The binder covers a surface of the target made of beta strands and their neighbouring loops, where nonpolar side chains lie among charged ones. The target is an AraC-type arabinose-binding/dimerisation domain-containing protein from an unclassified Halothiobacillus, possibly just one domain of it. Every structure and binding effect described here is computed, not measured.

Target sequence: MRGVHPVIRVSIMAESARQKSKKQRLRHPYVRHRALSAAEILGDHASKRMLLPETAWGLSVHELELPCGAQTCALGEHDQEIIWQITAGSGLMMLGAEQFAVVPGDVIYIQPDTAHSIRSMASTPLRINCIRHARCFSSP

Starting antibody Fv: VH: EVQLQQSGAELVRPGALVKLSCKASGFDLARYEMHWVKQRPEQGLELIGWIIAIAGNIIYDPKFQDKASITADTSSNTAYLQLSSLTSEDTAVYYCARDLAVEKTYWGQGTTLTVSS VL: DIKMTQSPSSMSASLGESVTITCKASRDLDGRLSWYQQKPWKSPKTLIYYADNLKDGVPSRFSGSGSGQDYSLTISSLESDDTATYYCLQDYELLGTFGSGTKLELK

Binder residues carry H: for the heavy chain or L: for the light, numbered sequentially along each chain; target residues have no prefix. Each candidate is made from, and compared with, the parent sequence, the best design up to that point.

## Candidate 1

What follows from the light-chain prolines L:D30->P/L:Y92->P?

Prediction: Binding is expected to stay about the same, and the parent is retained. Position L:30 has no steady contact either way, while L:92 trades a faint touch on R119 for one on R2. The binder shifts, and H:W50, H:N57 and L:L94 all lose M121. The contacts do not explain why this costs so little.

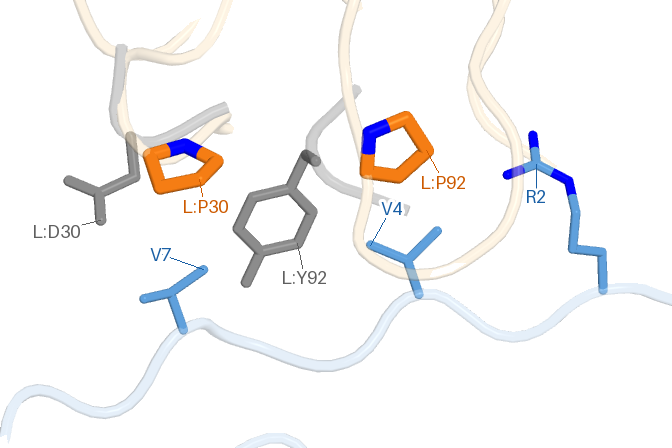
L:D30->P/L:Y92->P near target R2, V4 and V7, with the old binder laid onto the new pose, old side chains gray, new ones orange and target residues blue. Each close-up shows one of several predicted models, with close polar atoms joined by dashes; the description keeps to bonds found in a majority of the models.

## Candidate 2

How does the heavy chain respond to H:Y32->I/H:I52->G/H:I59->Y?

Prediction: The modelled interface deteriorates sharply, leaving no reliable pose. In the parent, H:Y32 of CDR-H1 rests against Q99 and F100, H:I52 grazes L92 and A101, and H:I59 has no lasting contact. Removing a ring and a branched side chain may leave the strands poorly covered.

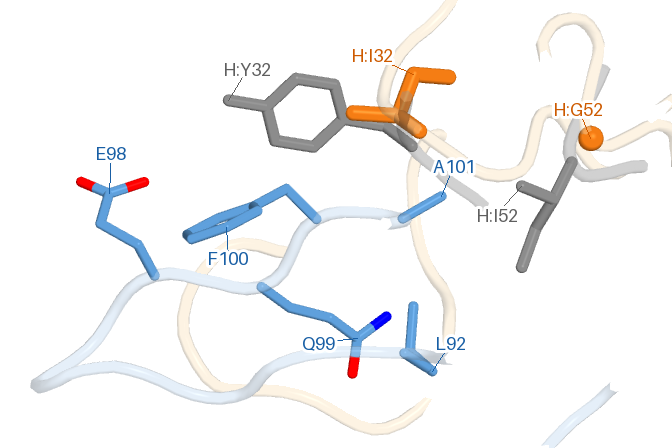
H:Y32->I/H:I52->G with target L92, Q99, F100 and A101.

## Candidate 3

What is the effect of H:I52->Y/H:D99->E/L:Y50->H?

Prediction: This is expected to be a much weaker binder, and it cannot be placed with confidence. Tyrosine adds bulk where H:I52 just reaches L92 and A101, and glutamate lengthens the CDR-H3 side chain that hydrogen-bonds to Q99. Either could spoil the fit; L:Y50 has no steady contact to lose.

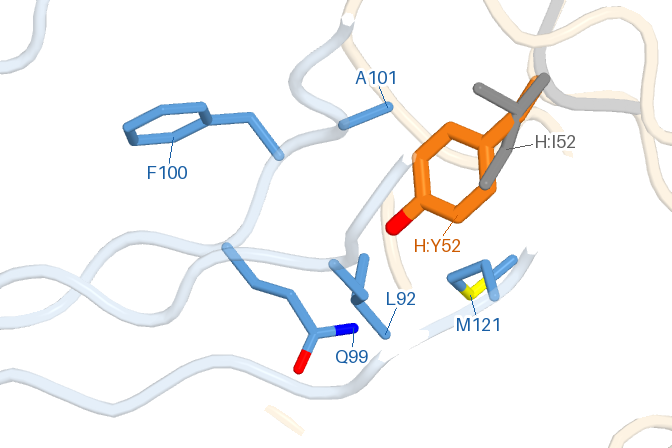
H:I52->Y with target L92, A101 and M121.

## Candidate 4

Where does H:E33->F/L:Y50->R leave the complex?

Prediction: Its modelled stability is essentially unchanged, so the parent stays. Phenylalanine keeps the glutamate's contact with L92 and adds Q99, while L:50 remains unengaged. H:I52 gains M121, but the H:R98 salt bridge to E98 disappears, as does the packing of H:V102 on M94 and L:L94 on M121. Gains and losses may cancel.

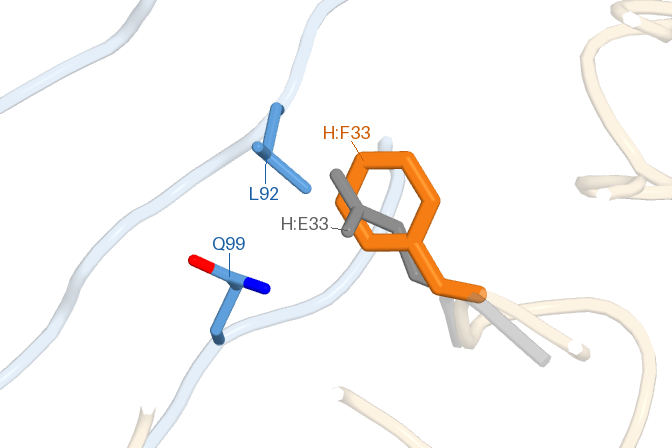
H:E33->F with target L92 and Q99.

## Candidate 5

What do the conservative substitutions H:E33->D/H:V102->T do?

Prediction: They are predicted to weaken binding, and no dependable pose emerges. Aspartate shortens the side chain lying against L92, and threonine introduces a hydroxyl where valine meets M94 and Q99. Both offer less nonpolar surface to hydrophobic neighbours, a plausible cause.

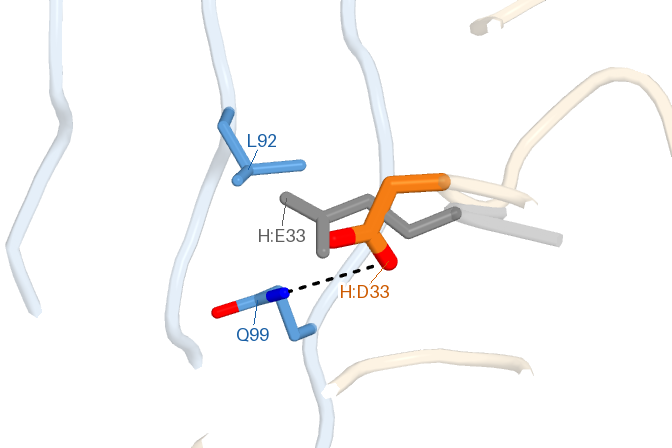
H:E33->D with target L92 and Q99.

## Candidate 6

How does H:R31->S/H:D99->N fare?

Prediction: The pair is predicted to destabilize the complex greatly, leaving its arrangement uncertain. The parent's H:R31 hydrogen-bonds to the A101 backbone and forms a salt bridge with D106. Serine could keep a main-chain bond but not the bridge, and asparagine removes the charge from the partner of Q99. Their separate costs are unknown.

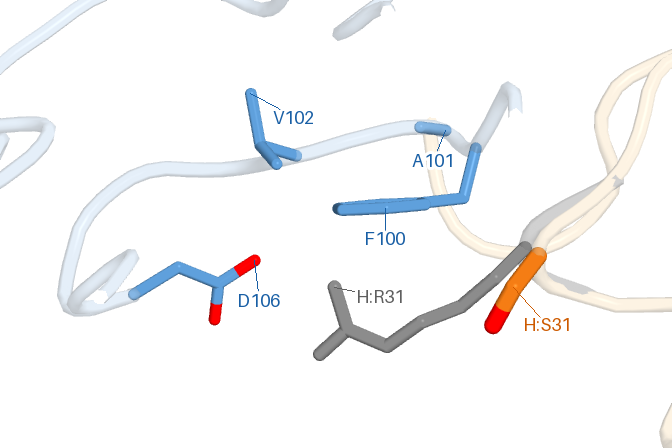
H:R31->S with target A101 and D106.

## Candidate 7

What happens with L:D30->G/L:E93->R, in CDR-L1 and CDR-L3?

Prediction: The modelled interface deteriorates, and no pose is trustworthy. Neither original residue holds the target steadily, so contacts give no explanation. Replacing two acids makes the binder more positive, which might be unwelcome near the target's arginines.

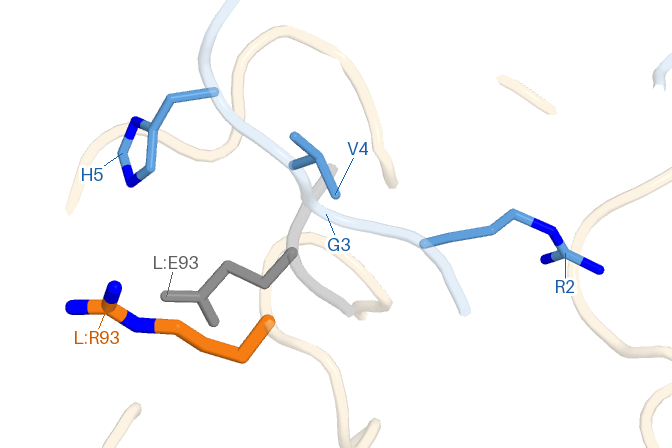
L:E93->R with target R2, V4 and H5.

## Candidate 8

What comes of H:V102->P/L:D30->S?

Prediction: The candidate is expected to bind about as well as the parent, which is kept. Proline in CDR-H3 preserves the valine's contact with Q99 but gives up M94, and L:30 still has no steady partner. A new backbone hydrogen bond between L:D91 and R119 may compensate.

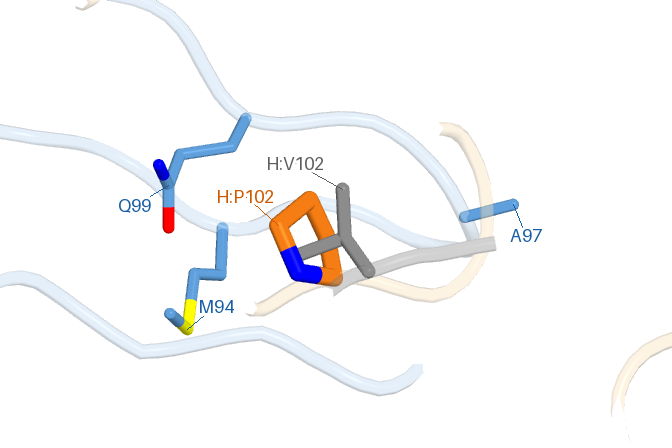
H:V102->P with target M94 and Q99.

## Candidate 9

How do the like-for-like exchanges H:Y32->W/H:W50->F/H:K104->R affect the complex?

Prediction: They are predicted to weaken binding severely, with no credible pose. The ring against Q99 and F100 grows, the ring against M121 shrinks, and the lysine paired with E98 becomes a broader cation. Chemical class is preserved throughout, which suggests that shape matters at one or more of these sites.

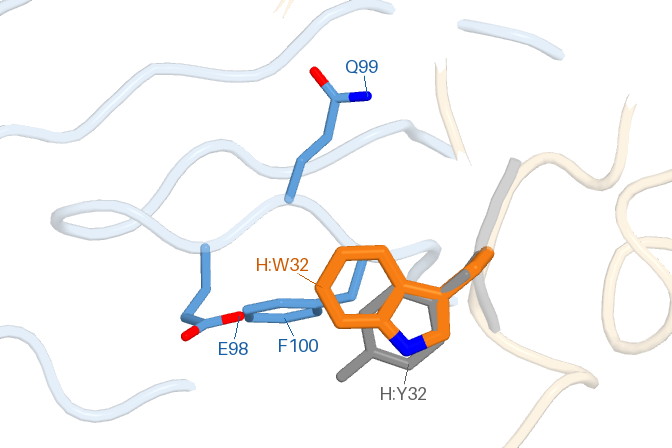
H:Y32->W with target E98, Q99 and F100.

## Candidate 10

What results from H:W50->M/H:G56->D in CDR-H2?

Prediction: The modelled interface improves, and this becomes the parent sequence. Methionine loses the tryptophan's contact with M121, H:N57 loses its hydrogen bond to that residue's backbone, and H:56 has no steady contact before or after. However, H:I52 now packs against both L92 and M121. The loop may settle differently, though neither substitution can be credited alone.

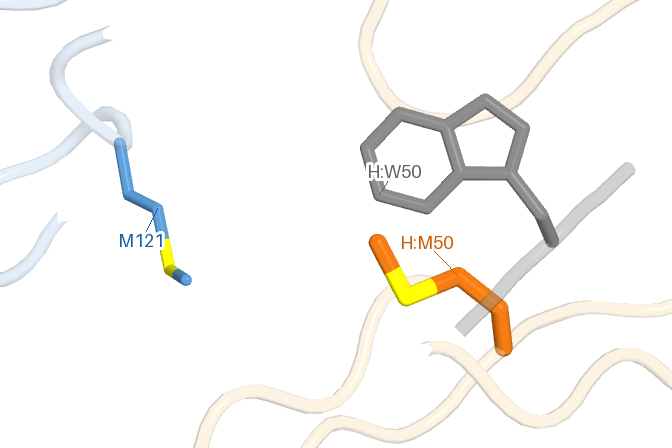
H:W50->M with target M121.

## Candidate 11

What does H:E33->L/H:M50->W do to this parent?

Prediction: It is predicted to stabilize the complex greatly, and both substitutions are carried forward. Leucine meets L92 as glutamate did, but probably suits that hydrophobic neighbour better because it brings no charge. The restored tryptophan again lies against M121. The pose shifts, H:N57 recovers its bond to the M121 backbone, and L:Y92 gains a main-chain hydrogen bond with V7. These changes arrive together, so the leucine's share is uncertain.

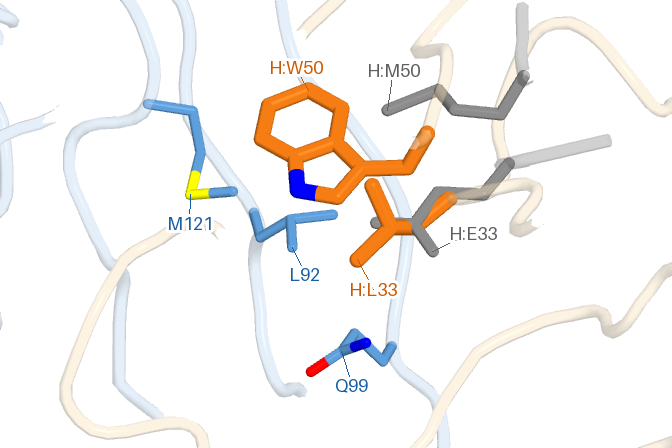
H:E33->L/H:M50->W with target L92, Q99 and M121.

## Candidate 12

How does the light-chain set L:Y50->R/L:L94->I/L:G96->P perform?

Prediction: It is expected to make a stronger binder and becomes the new parent. L:50 swaps a marginal contact with M94 for one with Q71. Isoleucine keeps only M121 of the leucine's partners V4, R119 and M121, and L:96 stays without steady contact. L:D30 also loses its packing and salt bridge with R9, and L:Y92 its bond to V7. The contacts thus fail to explain the gain; proline may stiffen CDR-L3 in a useful shape.

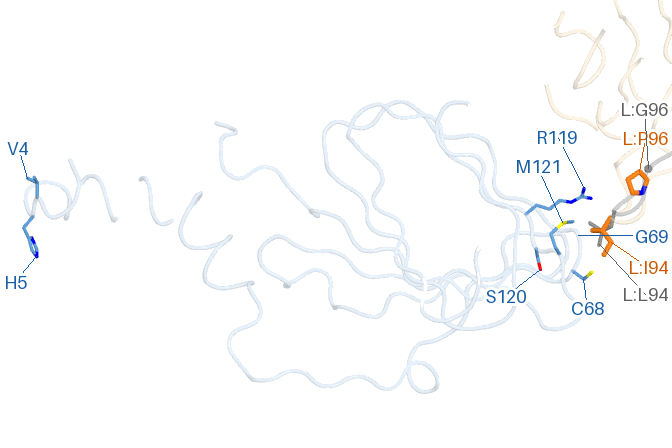
L:L94->I/L:G96->P with target V4, R119 and M121.

## Candidate 13

What is the consequence of H:D99->Y/H:K104->R in CDR-H3?

Prediction: Binding is predicted to weaken, so the parent stands. Tyrosine only brushes Q99, where aspartate made a hydrogen bond, and arginine fails to keep the lysine's salt bridge with E98. H:L100 gains packing on Q99, but H:L33 loses L92. Positive charge alone seems insufficient at H:104.

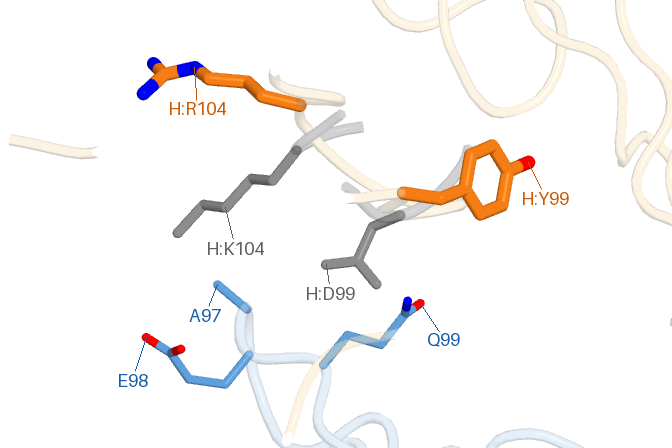
H:D99->Y/H:K104->R with target E98 and Q99.

## Candidate 14

How does the complex take H:W50->I/L:R32->E?

Prediction: The modelled interface deteriorates greatly. Isoleucine scarcely reaches M121, and H:I52 loses L92. L:R32 sits close to the like-charged R119, so an acid might seem suitable, but the arginine also packs against R119 and hydrogen-bonds to Q71. Glutamate retains only a slight touch on Q71. Since an earlier candidate improves without H:W50, the loss of L:R32 may matter considerably.

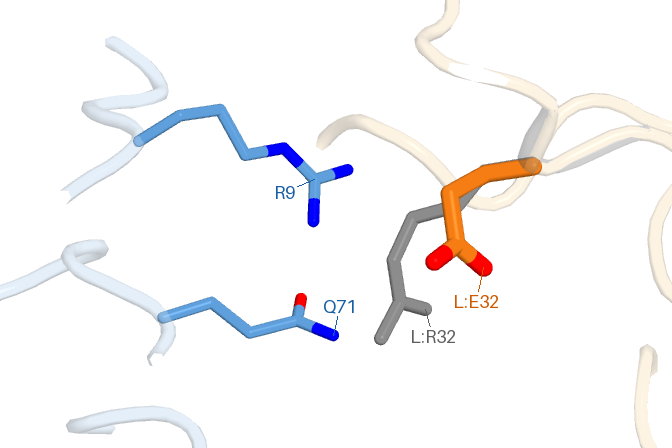
L:R32->E with target R9 and Q71, the old binder laid onto the new pose.

## Candidate 15

What do H:Y32->R/H:I54->L/H:D99->E produce?

Prediction: The expected result is a weaker binder. Arginine replaces the tyrosine's packing on Q99 with a hydrogen bond to its backbone and a salt bridge to E98, while leucine keeps the isoleucine's contact with V103. However, H:K104 loses E98, H:V102 loses M94, and H:E99 no longer hydrogen-bonds to Q99. The new salt bridge appears merely to displace an old one.

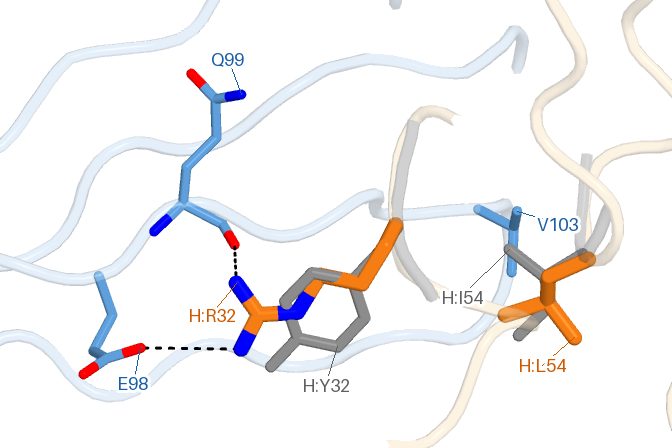
H:Y32->R/H:I54->L with target E98, Q99 and V103, the old binder laid onto the new pose.

## Candidate 16

What changes with H:A55->E/H:K104->Q?

Prediction: The complex is predicted to be destabilized. Alanine in CDR-H2 only skims S90 and V103, whereas glutamate hydrogen-bonds to the first and packs against the second. Neutral glutamine, though, cannot keep the salt bridge to E98, and H:V102 loses M94. The CDR-H3 losses probably outweigh the added contacts.

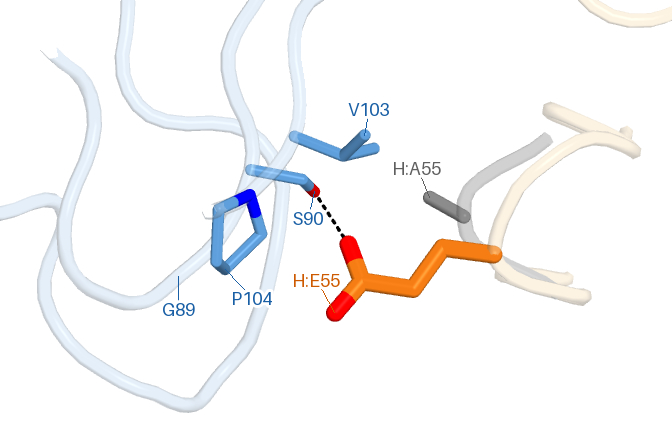
H:A55->E with target S90 and V103.

## What the target wants

Candidate 12 is the best design overall and is expected to be a far stronger binder than the start, with a confidently modelled interface. It carries H:E33->L/H:G56->D/L:Y50->R/L:L94->I/L:G96->P.

Final sequence: VH: EVQLQQSGAELVRPGALVKLSCKASGFDLARYLMHWVKQRPEQGLELIGWIIAIADNIIYDPKFQDKASITADTSSNTAYLQLSSLTSEDTAVYYCARDLAVEKTYWGQGTTLTVSS VL: DIKMTQSPSSMSASLGESVTITCKASRDLDGRLSWYQQKPWKSPKTLIYRADNLKDGVPSRFSGSGSGQDYSLTISSLESDDTATYYCLQDYEILPTFGSGTKLELK

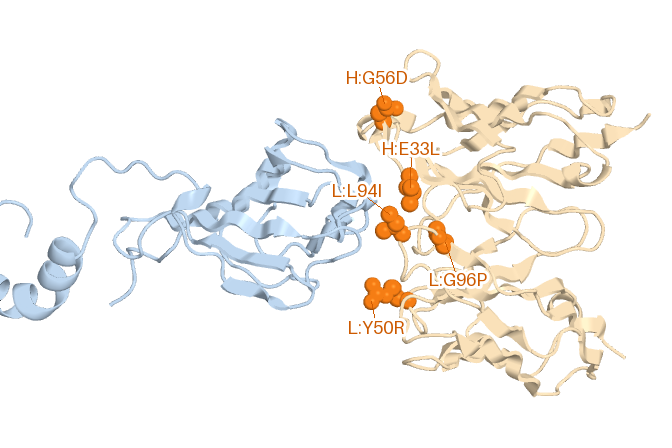
The whole final complex, with the target pale blue, the binder pale orange and side chains that differ from the start as orange spheres.

The predictions favor nonpolar cover for the target's hydrophobic residues: H:L33 and H:I52 on L92; H:W50, H:I52 and L:I94 on M121; H:I54 on V103; and H:V102 on M94. The largest single step pairs leucine at H:33 with tryptophan at H:50, although methionine at H:50 is tolerated in one setting.

Around these, they favor polar partners of the right reach: H:R31 for A101 and D106, H:D99 for Q99 with the H:Y32 ring alongside, H:K104 for E98, H:N57 for the M121 backbone and L:R32 for Q71. The backbones of L:D91 and L:Y92 hydrogen-bond to R119.

Every candidate that replaces H:Y32, H:D99 or H:K104 is predicted to bind more weakly, though always with other substitutions present. The predictions therefore argue against assuming that similar side chains are interchangeable there, against reversing a charge without considering its other contacts, and against adding new bonds at the expense of the CDR-H3 hold on E98 and Q99.